Scientist: What surface does the binder cover on this target, a bacterial DUF6194 domain-containing protein?

Colleague: Mostly loops, along with parts of several strands and helices. Aromatic side chains lie among lysines and arginines there, offering both nonpolar surface and positive charge. All the structures and binding effects we discuss are computed, not measured in a laboratory.

Scientist: Here is the target sequence: MNEVSPIKIIDFCLKNLDHTVLINAWGEKVVFYNPNGSLKRGIYVLTVKEKDGANDKSSHLDREAIFRVNIGIKKNTFTNMFGAIPKRPSAGKVIDMNFDFTEINKIIPHPVYGWMAWVCVLNPSELLFEQFKLLILESYNLAVEKYNLKYESEFR

And here is the starting binder, our first working design: DDEFDEITEDEIAKIVNSGNPKEVAYNLRLADFYLGGGDESLEDIVEKFRKKYGLSKSKAKQVIEVAAQ

This is the structural model for those sequences.
């Protein structure tokens, strides 16, 4: 079973998703949608976290060779996969859902941002990553829609 | 699919009142994710928040350090 590396996941996005750029933000490697370089960063498509932070440490990312890939998806897609959208946790806490946030190769709600329909996977296999690509495309399409609603009418 | 709870200016003011860099960093990142990102760096976001709500420069530096984790 072959894992997909963080570099390969990011390269997949940059190669296959138009107008995406890689920028470090909030302690993560972030793929932003940023057509024509119009923004300093862009709209979030995908993030990769490789180390624990004070407010996001439930996945134990400080273990050797562990990383987590994170994306935002549609509310309906989230609820079809996991049930009701959880409540927003307080700082340093996790969503109130019964998941093992340290488990690799499984698509789970994001431990901190699942209340915004963010999901994640630690160290995905190539097989799981093929399925996860559909969710990445969904996240990309949401980012394009959000960009168009917020910026295109102002910059034409 | 943007039916999630709105992050308001009142919630931002409550972040200031906490005074805790961990809490402030959490809520600033949360607001950034909720808005979907944008045209501001982390440093821009923290400086704007610092001036508007009266954080000390020392506290704002601590917020940036936590937020970059």
């Amino acid at each position: 079973m072959n894992e997909v590396s963080p570099i390969k996941i990011i390269d997949f996005c940059l190669k296959n998703l138009d107008h995406t750029v890689l920028i470090n933000a909030w302690g993560e490697k972030v793929v932003f949608y940023n057509p024509n370089g119009s923004l300093k960063r862009g709209i979030y498509v995908l993030t990769v976290k490789e180390k624990d932070g004070a407010n996001d440490k439930s996945s134990h990312l400080d273990r050797e060779a562990i990383f987590r890939v994170n994306i935002g998806i549609k509310k309906n897609t989230f609820t079809n996969m996991f049930g009701a959208i959880p409540k927003r946790p307080s700082a340093g806490k996790v969503i109130d859902m019964n998941f093992d946030f340290t488990e690799i190769n499984k698509i789970i709600p994001h431990p901190v941002y699942g209340w915004m329909a963010w999901v994640c996977v630690l160290n995905p296999s190539e097989l799981l990553f093929e399925q996860f690509k559909l969710l990445i495309l969904e996240s990309y399409n949401l980012a394009v829609e959000k960009y168009n609603l917020k910026y295109e009418s102002e910059f034409r | 699919d943007d039916e999630f709870d709105e992050i308001t200016e009142d919630e931002i003011a409550k972040i200031v009142n906490s005074g805790n860099p961990k809490e402030v960093a959490y809520n600033l990142r949360l607001a950034d994710f909720y808005l979907g990102g944008g045209d501001e760096s982390l440093e821009d976001i923290v400086e704007k928040f610092r001036k508007k709500y009266g954080l000390s420069k020392s506290k704002a530096k601590q917020v940036i350090e936590v937020a970059a984790q």

Is it true that L30M would leave binding to the target unaffected?

Colleague: No, binding is predicted to rise. L30, in the binder's second helix, rests against the target's R88 and W115, and methionine keeps the same partners. Its longer, flexible chain may fit better between the arginine and the indole ring. M30 enters the working design.

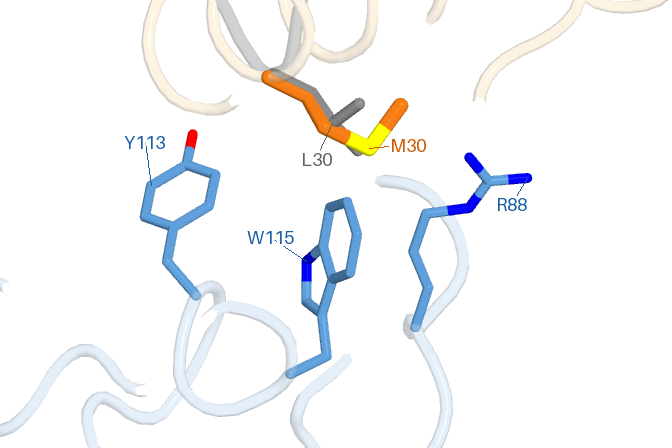
L30M near the target's R88, Y113 and W115, with the old side chain gray, the new one orange and target residues blue. Throughout, dashed lines are the polar contacts of just the one model drawn; the text follows the consensus of the predictions, so the two can differ.

Scientist: Does Y26D reduce the binder's affinity for the target?

Colleague: Yes, it reduces the predicted affinity. The binder's Y26, also in the second helix, lies across the target's N55, S90, A91 and V112 and hydrogen-bonds to the backbone of P89. Aspartate retains only A91. It gains a salt bridge to the target's R88, but the binder's E11 loses its own. Exchanging charged partners probably cannot make up for the missing ring, so Y26 stays.

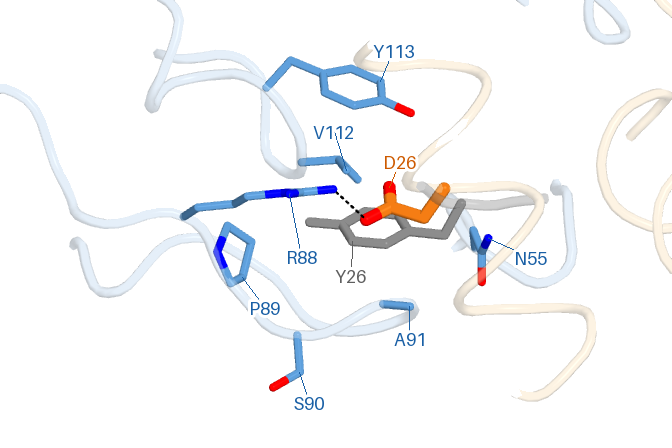
Y26D with the target's N55, R88, P89, S90, A91, V112 and Y113.

Scientist: True or false: G36P strengthens binding to the target.

Colleague: False; modelled binding gets much weaker. G36, in the binder's loop after the second helix, makes a backbone-to-backbone hydrogen bond with the target's Y44. Proline loses that bond and touches the target's K150 instead. It has no amide hydrogen and restricts the backbone, and either could disturb this loop. Glycine stays.

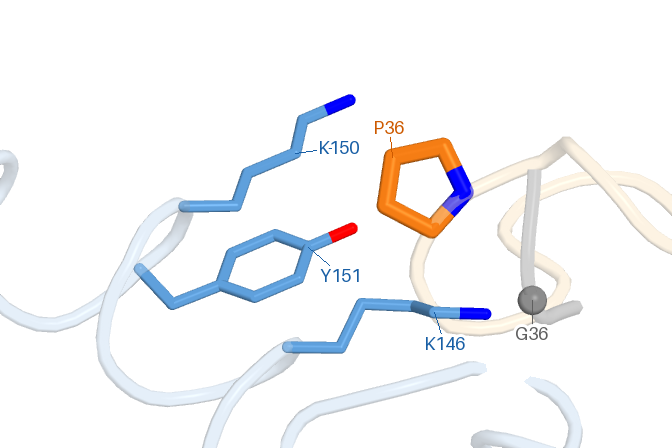
G36P near the target's K146, K150 and Y151, with the old binder laid onto the new pose.

Scientist: With F33Y, is binding tightened or loosened?

Colleague: Tightened, by the look of the prediction. F33, in the binder's second helix, nestles among the target's Y44, Y113, M116 and W118, a natural setting for an aromatic ring. Tyrosine keeps them all. Its hydroxyl shows no new hydrogen bond, so the contacts leave the gain unexplained. Y33 joins M30 in the working design.

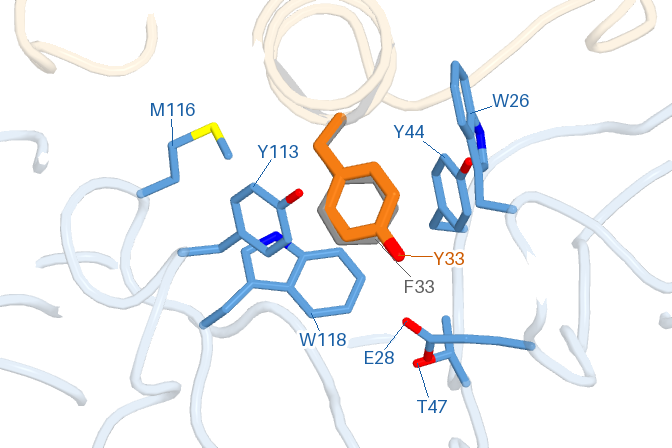
F33Y with the target's W26, E28, Y44, T47, Y113, M116 and W118.

Scientist: Does N27Y hurt binding?

Colleague: No, it is predicted to help, although neither residue at this second-helix position makes lasting contact with the target. Elsewhere, the backbone of the binder's D5 gains a hydrogen bond to the target's R88, and the binder's I45 meets the target's W26. The benefit may be indirect, through how the binder settles. Y27 is carried forward.

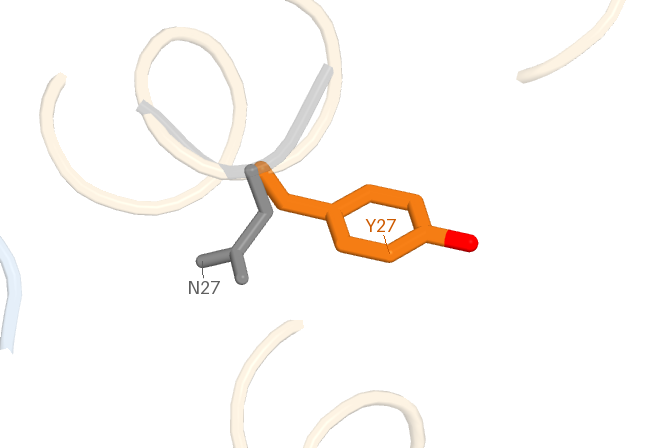
N27Y, with no target residue close enough to be drawn.

Scientist: Hypothetically, would A68M make this binder worse at binding or better?

Colleague: Neither, according to the prediction. A68, in the binder's fourth helix, only grazes the target's W26 and G27, and methionine does the same. The extra length apparently finds nothing to grip, and the working design keeps alanine.

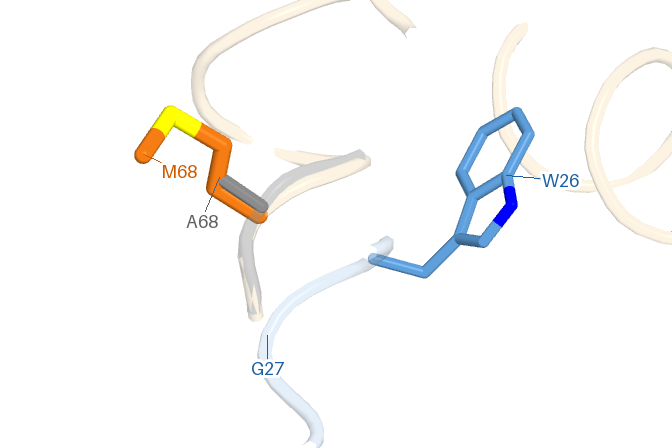
A68M beside the target's W26 and G27.

Scientist: Is it true that D32E would leave binding unaffected?

Colleague: No, computed binding drops. D32, in the binder's second helix, hydrogen-bonds to the target's W26 and Y44, leans on W26 and forms a salt bridge with R41. Glutamate preserves all that and adds nonpolar contact with Y44, but the binder's I45 loses touch with the target's W26. Perhaps the extra methylene makes the same bonds harder to hold in good geometry. D32 remains.

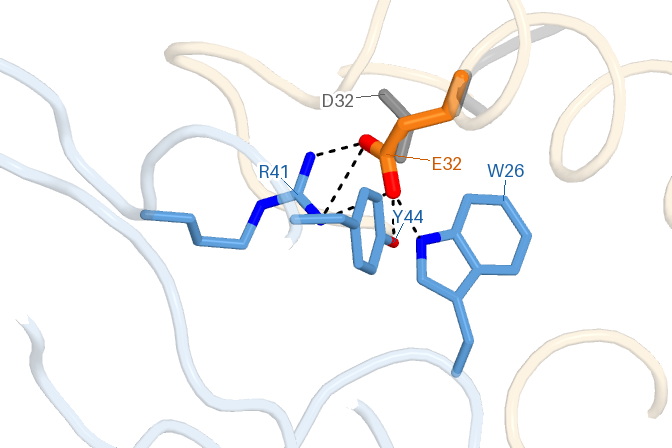
D32E among the target's W26, R41 and Y44.

Scientist: Does that same substitution at another site, D44E, reduce affinity?

Colleague: No, it leaves predicted affinity about as it is. D44, in the binder's third helix, forms a salt bridge with the target's K40. Glutamate keeps the bridge and also lies against the lysine. A flexible partner like this can probably accommodate either length. The mutation is not adopted.

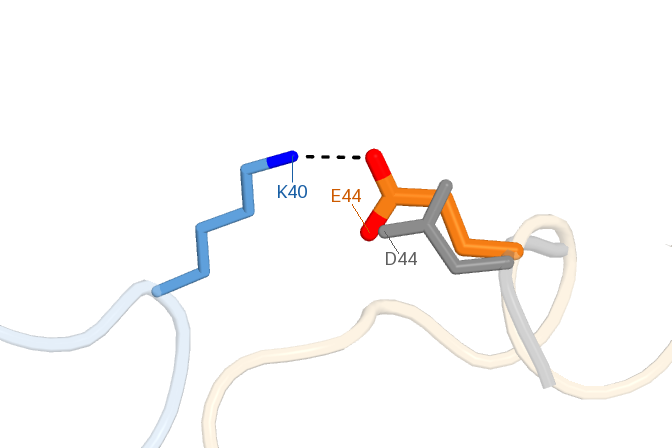
D44E beside the target's K40.

Scientist: True or false: L42Q strengthens binding.

Colleague: False; modelled binding is essentially unchanged. L42, in the binder's third helix, touches the target's W26. Glutamine still does so and also reaches the target's A25, which suggests this contact does not require a fully hydrophobic side chain. With no gain, leucine stays.

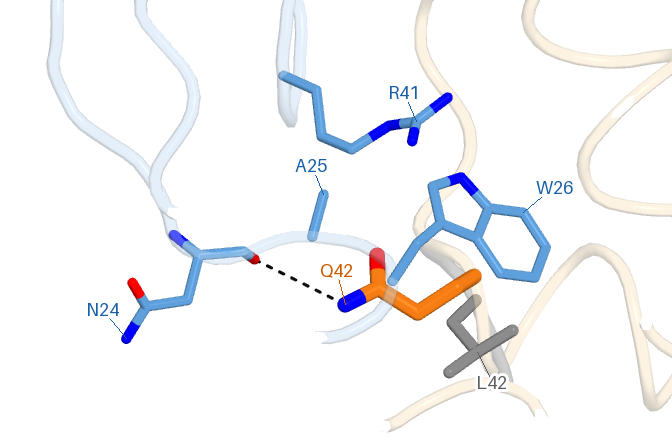
L42Q with the target's N24, A25, W26 and R41.

Scientist: With D39E, is binding tightened or loosened?

Colleague: Loosened, going by the prediction. The binder's D39, in the loop before the third helix, contacts the target's L39 and hydrogen-bonds to the backbone of K40. Glutamate keeps L39 and reaches the target's Y151, but now bonds to K40 through its own backbone. The binder's D5 also loses its bond to the target's R88. The shorter acid may suit the loop's geometry better, and it is retained.

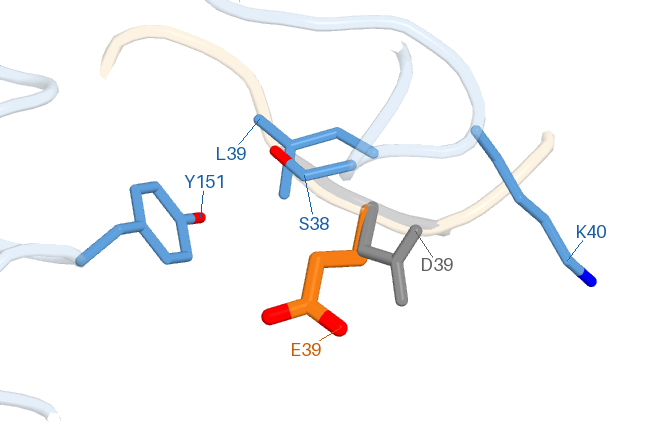
D39E with the target's S38, L39, K40 and Y151.

Scientist: Does D32L hurt binding?

Colleague: Yes, it hurts predicted binding badly. Leucine still touches the target's W26, but cannot make aspartate's hydrogen bonds to W26 and Y44 or its salt bridge to R41. The binder's D5 and E6 also lose their backbone bonds to the target's R88. Taken with D32E, this suggests the site needs a carboxylate, preferably on a short chain. D32 stays.

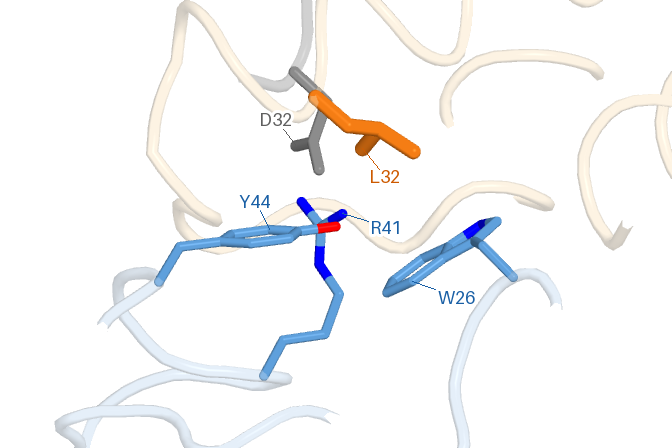
D32L among the target's W26, R41 and Y44.

Scientist: Hypothetically, would G36K make this binder worse at binding or better?

Colleague: Far worse, the prediction says. Lysine keeps the backbone bond to the target's Y44, yet the binder's R29 loses close contact with the target's E28 and Y113, and the binder's D5 lets go of R88. So losing the Y44 bond cannot explain both mutants at this position. More likely, the loop needs glycine's small size or backbone freedom. G36 is kept.

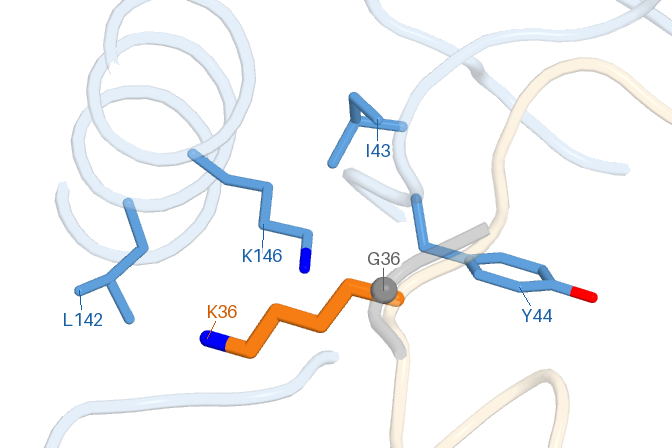
G36K near the target's I43, Y44, L142 and K146.

Scientist: Is it true that A68L would leave binding unaffected?

Colleague: Yes, it is expected to be essentially unaffected. Like alanine and methionine, leucine merely brushes the target's W26 and G27. The binder's I45 loses its contact with that tryptophan at no apparent cost, so the same loss probably does not explain D32E. Alanine remains.

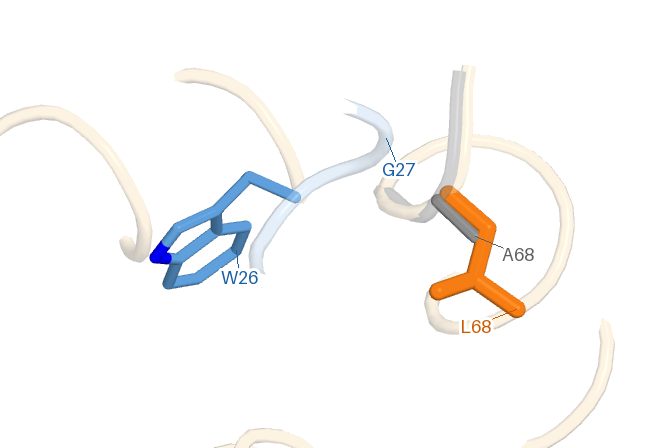
A68L beside the target's W26 and G27.

Scientist: Does D5G reduce affinity?

Colleague: No, computed affinity holds about level. D5, in the binder's opening loop, bonds through its backbone to the target's R88, whereas glycine only skims the target's W115. That bond therefore looks dispensable, which cautions against using it to explain other mutants. The working design keeps D5.

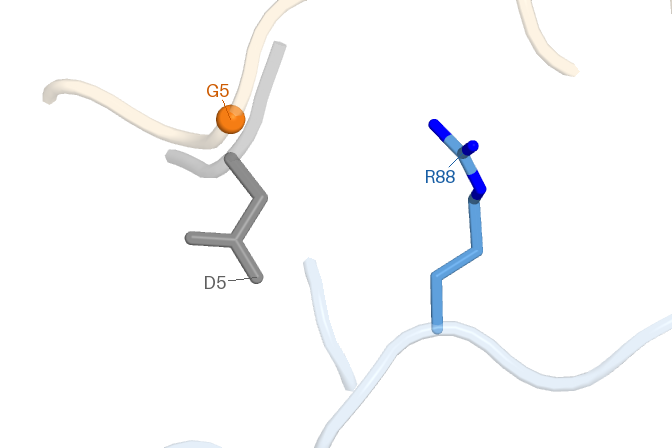
D5G near the target's R88.

Scientist: True or false: Y26F strengthens binding.

Colleague: False; predicted binding is essentially unchanged. Phenylalanine gives up the hydrogen bond to the backbone of the target's P89, but still covers N55, S90 and A91 and reaches V112. Set beside Y26D, this suggests the ring matters more than the hydroxyl. Tyrosine stays.

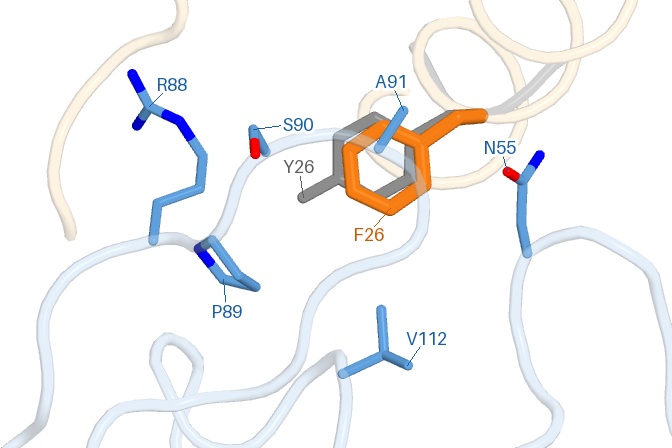
Y26F with the target's N55, R88, P89, S90, A91 and V112.

Scientist: With K22T, is binding tightened or loosened?

Colleague: Seemingly neither, in the prediction. K22, in the binder's second helix, lies against the target's A54 and N55, close to the like charge of K57. Threonine sheds both the snug contact and the charge, while keeping the backbone hydrogen bond to N55. Those changes may cancel, or both may be minor. K22 is retained.

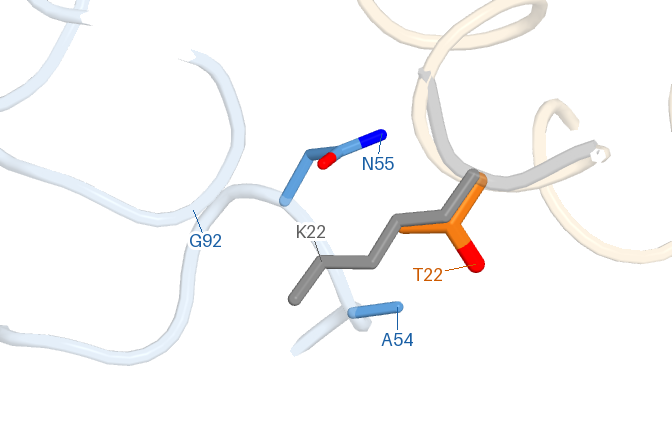
K22T with the target's A54, N55 and G92.

Scientist: Does T8R hurt binding?

Colleague: No, modelled binding is essentially unchanged. Neither threonine nor arginine at this position in the binder's opening loop holds a lasting contact with the target. The binder's F4 loses touch with the target's K75, M116 and A117, so those contacts may contribute little. T8 stays.

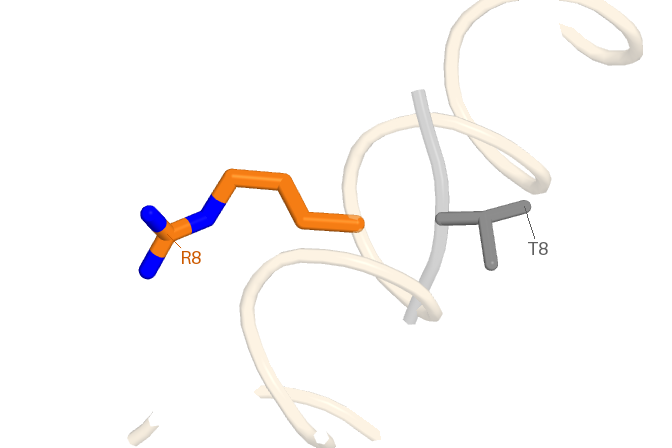
T8R with the old binder laid onto the new pose and no target residue close enough to be drawn.

Scientist: Which design comes out best overall?

Colleague: The one carrying N27Y+L30M+F33Y. It is predicted to bind far better than the starting binder, and its interface is modelled with confidence.

Its sequence is: DDEFDEITEDEIAKIVNSGNPKEVAYYLRMADYYLGGGDESLEDIVEKFRKKYGLSKSKAKQVIEVAAQ

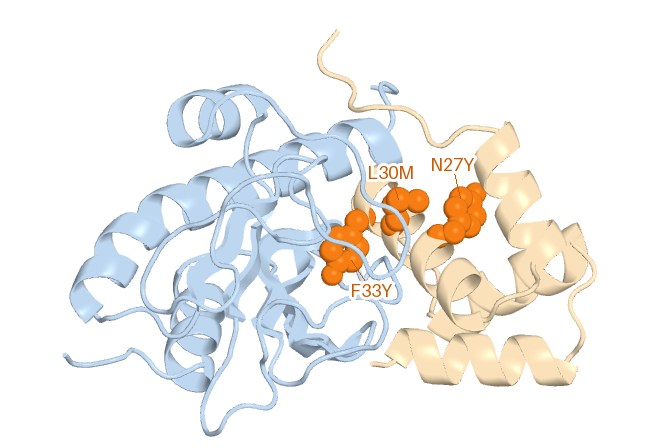
The whole final complex, with the target pale blue, the binder pale orange and the side chains that differ from the start as orange spheres.

Scientist: So what does this target want from a binder?

Colleague: The predictions favor an interface carried by the binder's second helix and the loop after it. On that helix, they favor an aromatic ring at 26, methionine over leucine at 30 against the target's R88 and W115, and tyrosine over phenylalanine at 33 in the target's aromatic cluster. Position 32 does best with aspartate, linking the target's W26, R41 and Y44. Tyrosine at 27 is favored too, though it makes no lasting contact. In the loop, the preferences are glycine at 36 and aspartate at 39.

Binder positions 5, 8, 22, 42, 44 and 68 tolerate the substitutions tried, without gaining from them. The changes the predictions argue against are trading the ring at 26 for an acid, lengthening the acids at 32 or 39 and, above all, putting leucine at 32 or proline or lysine at 36.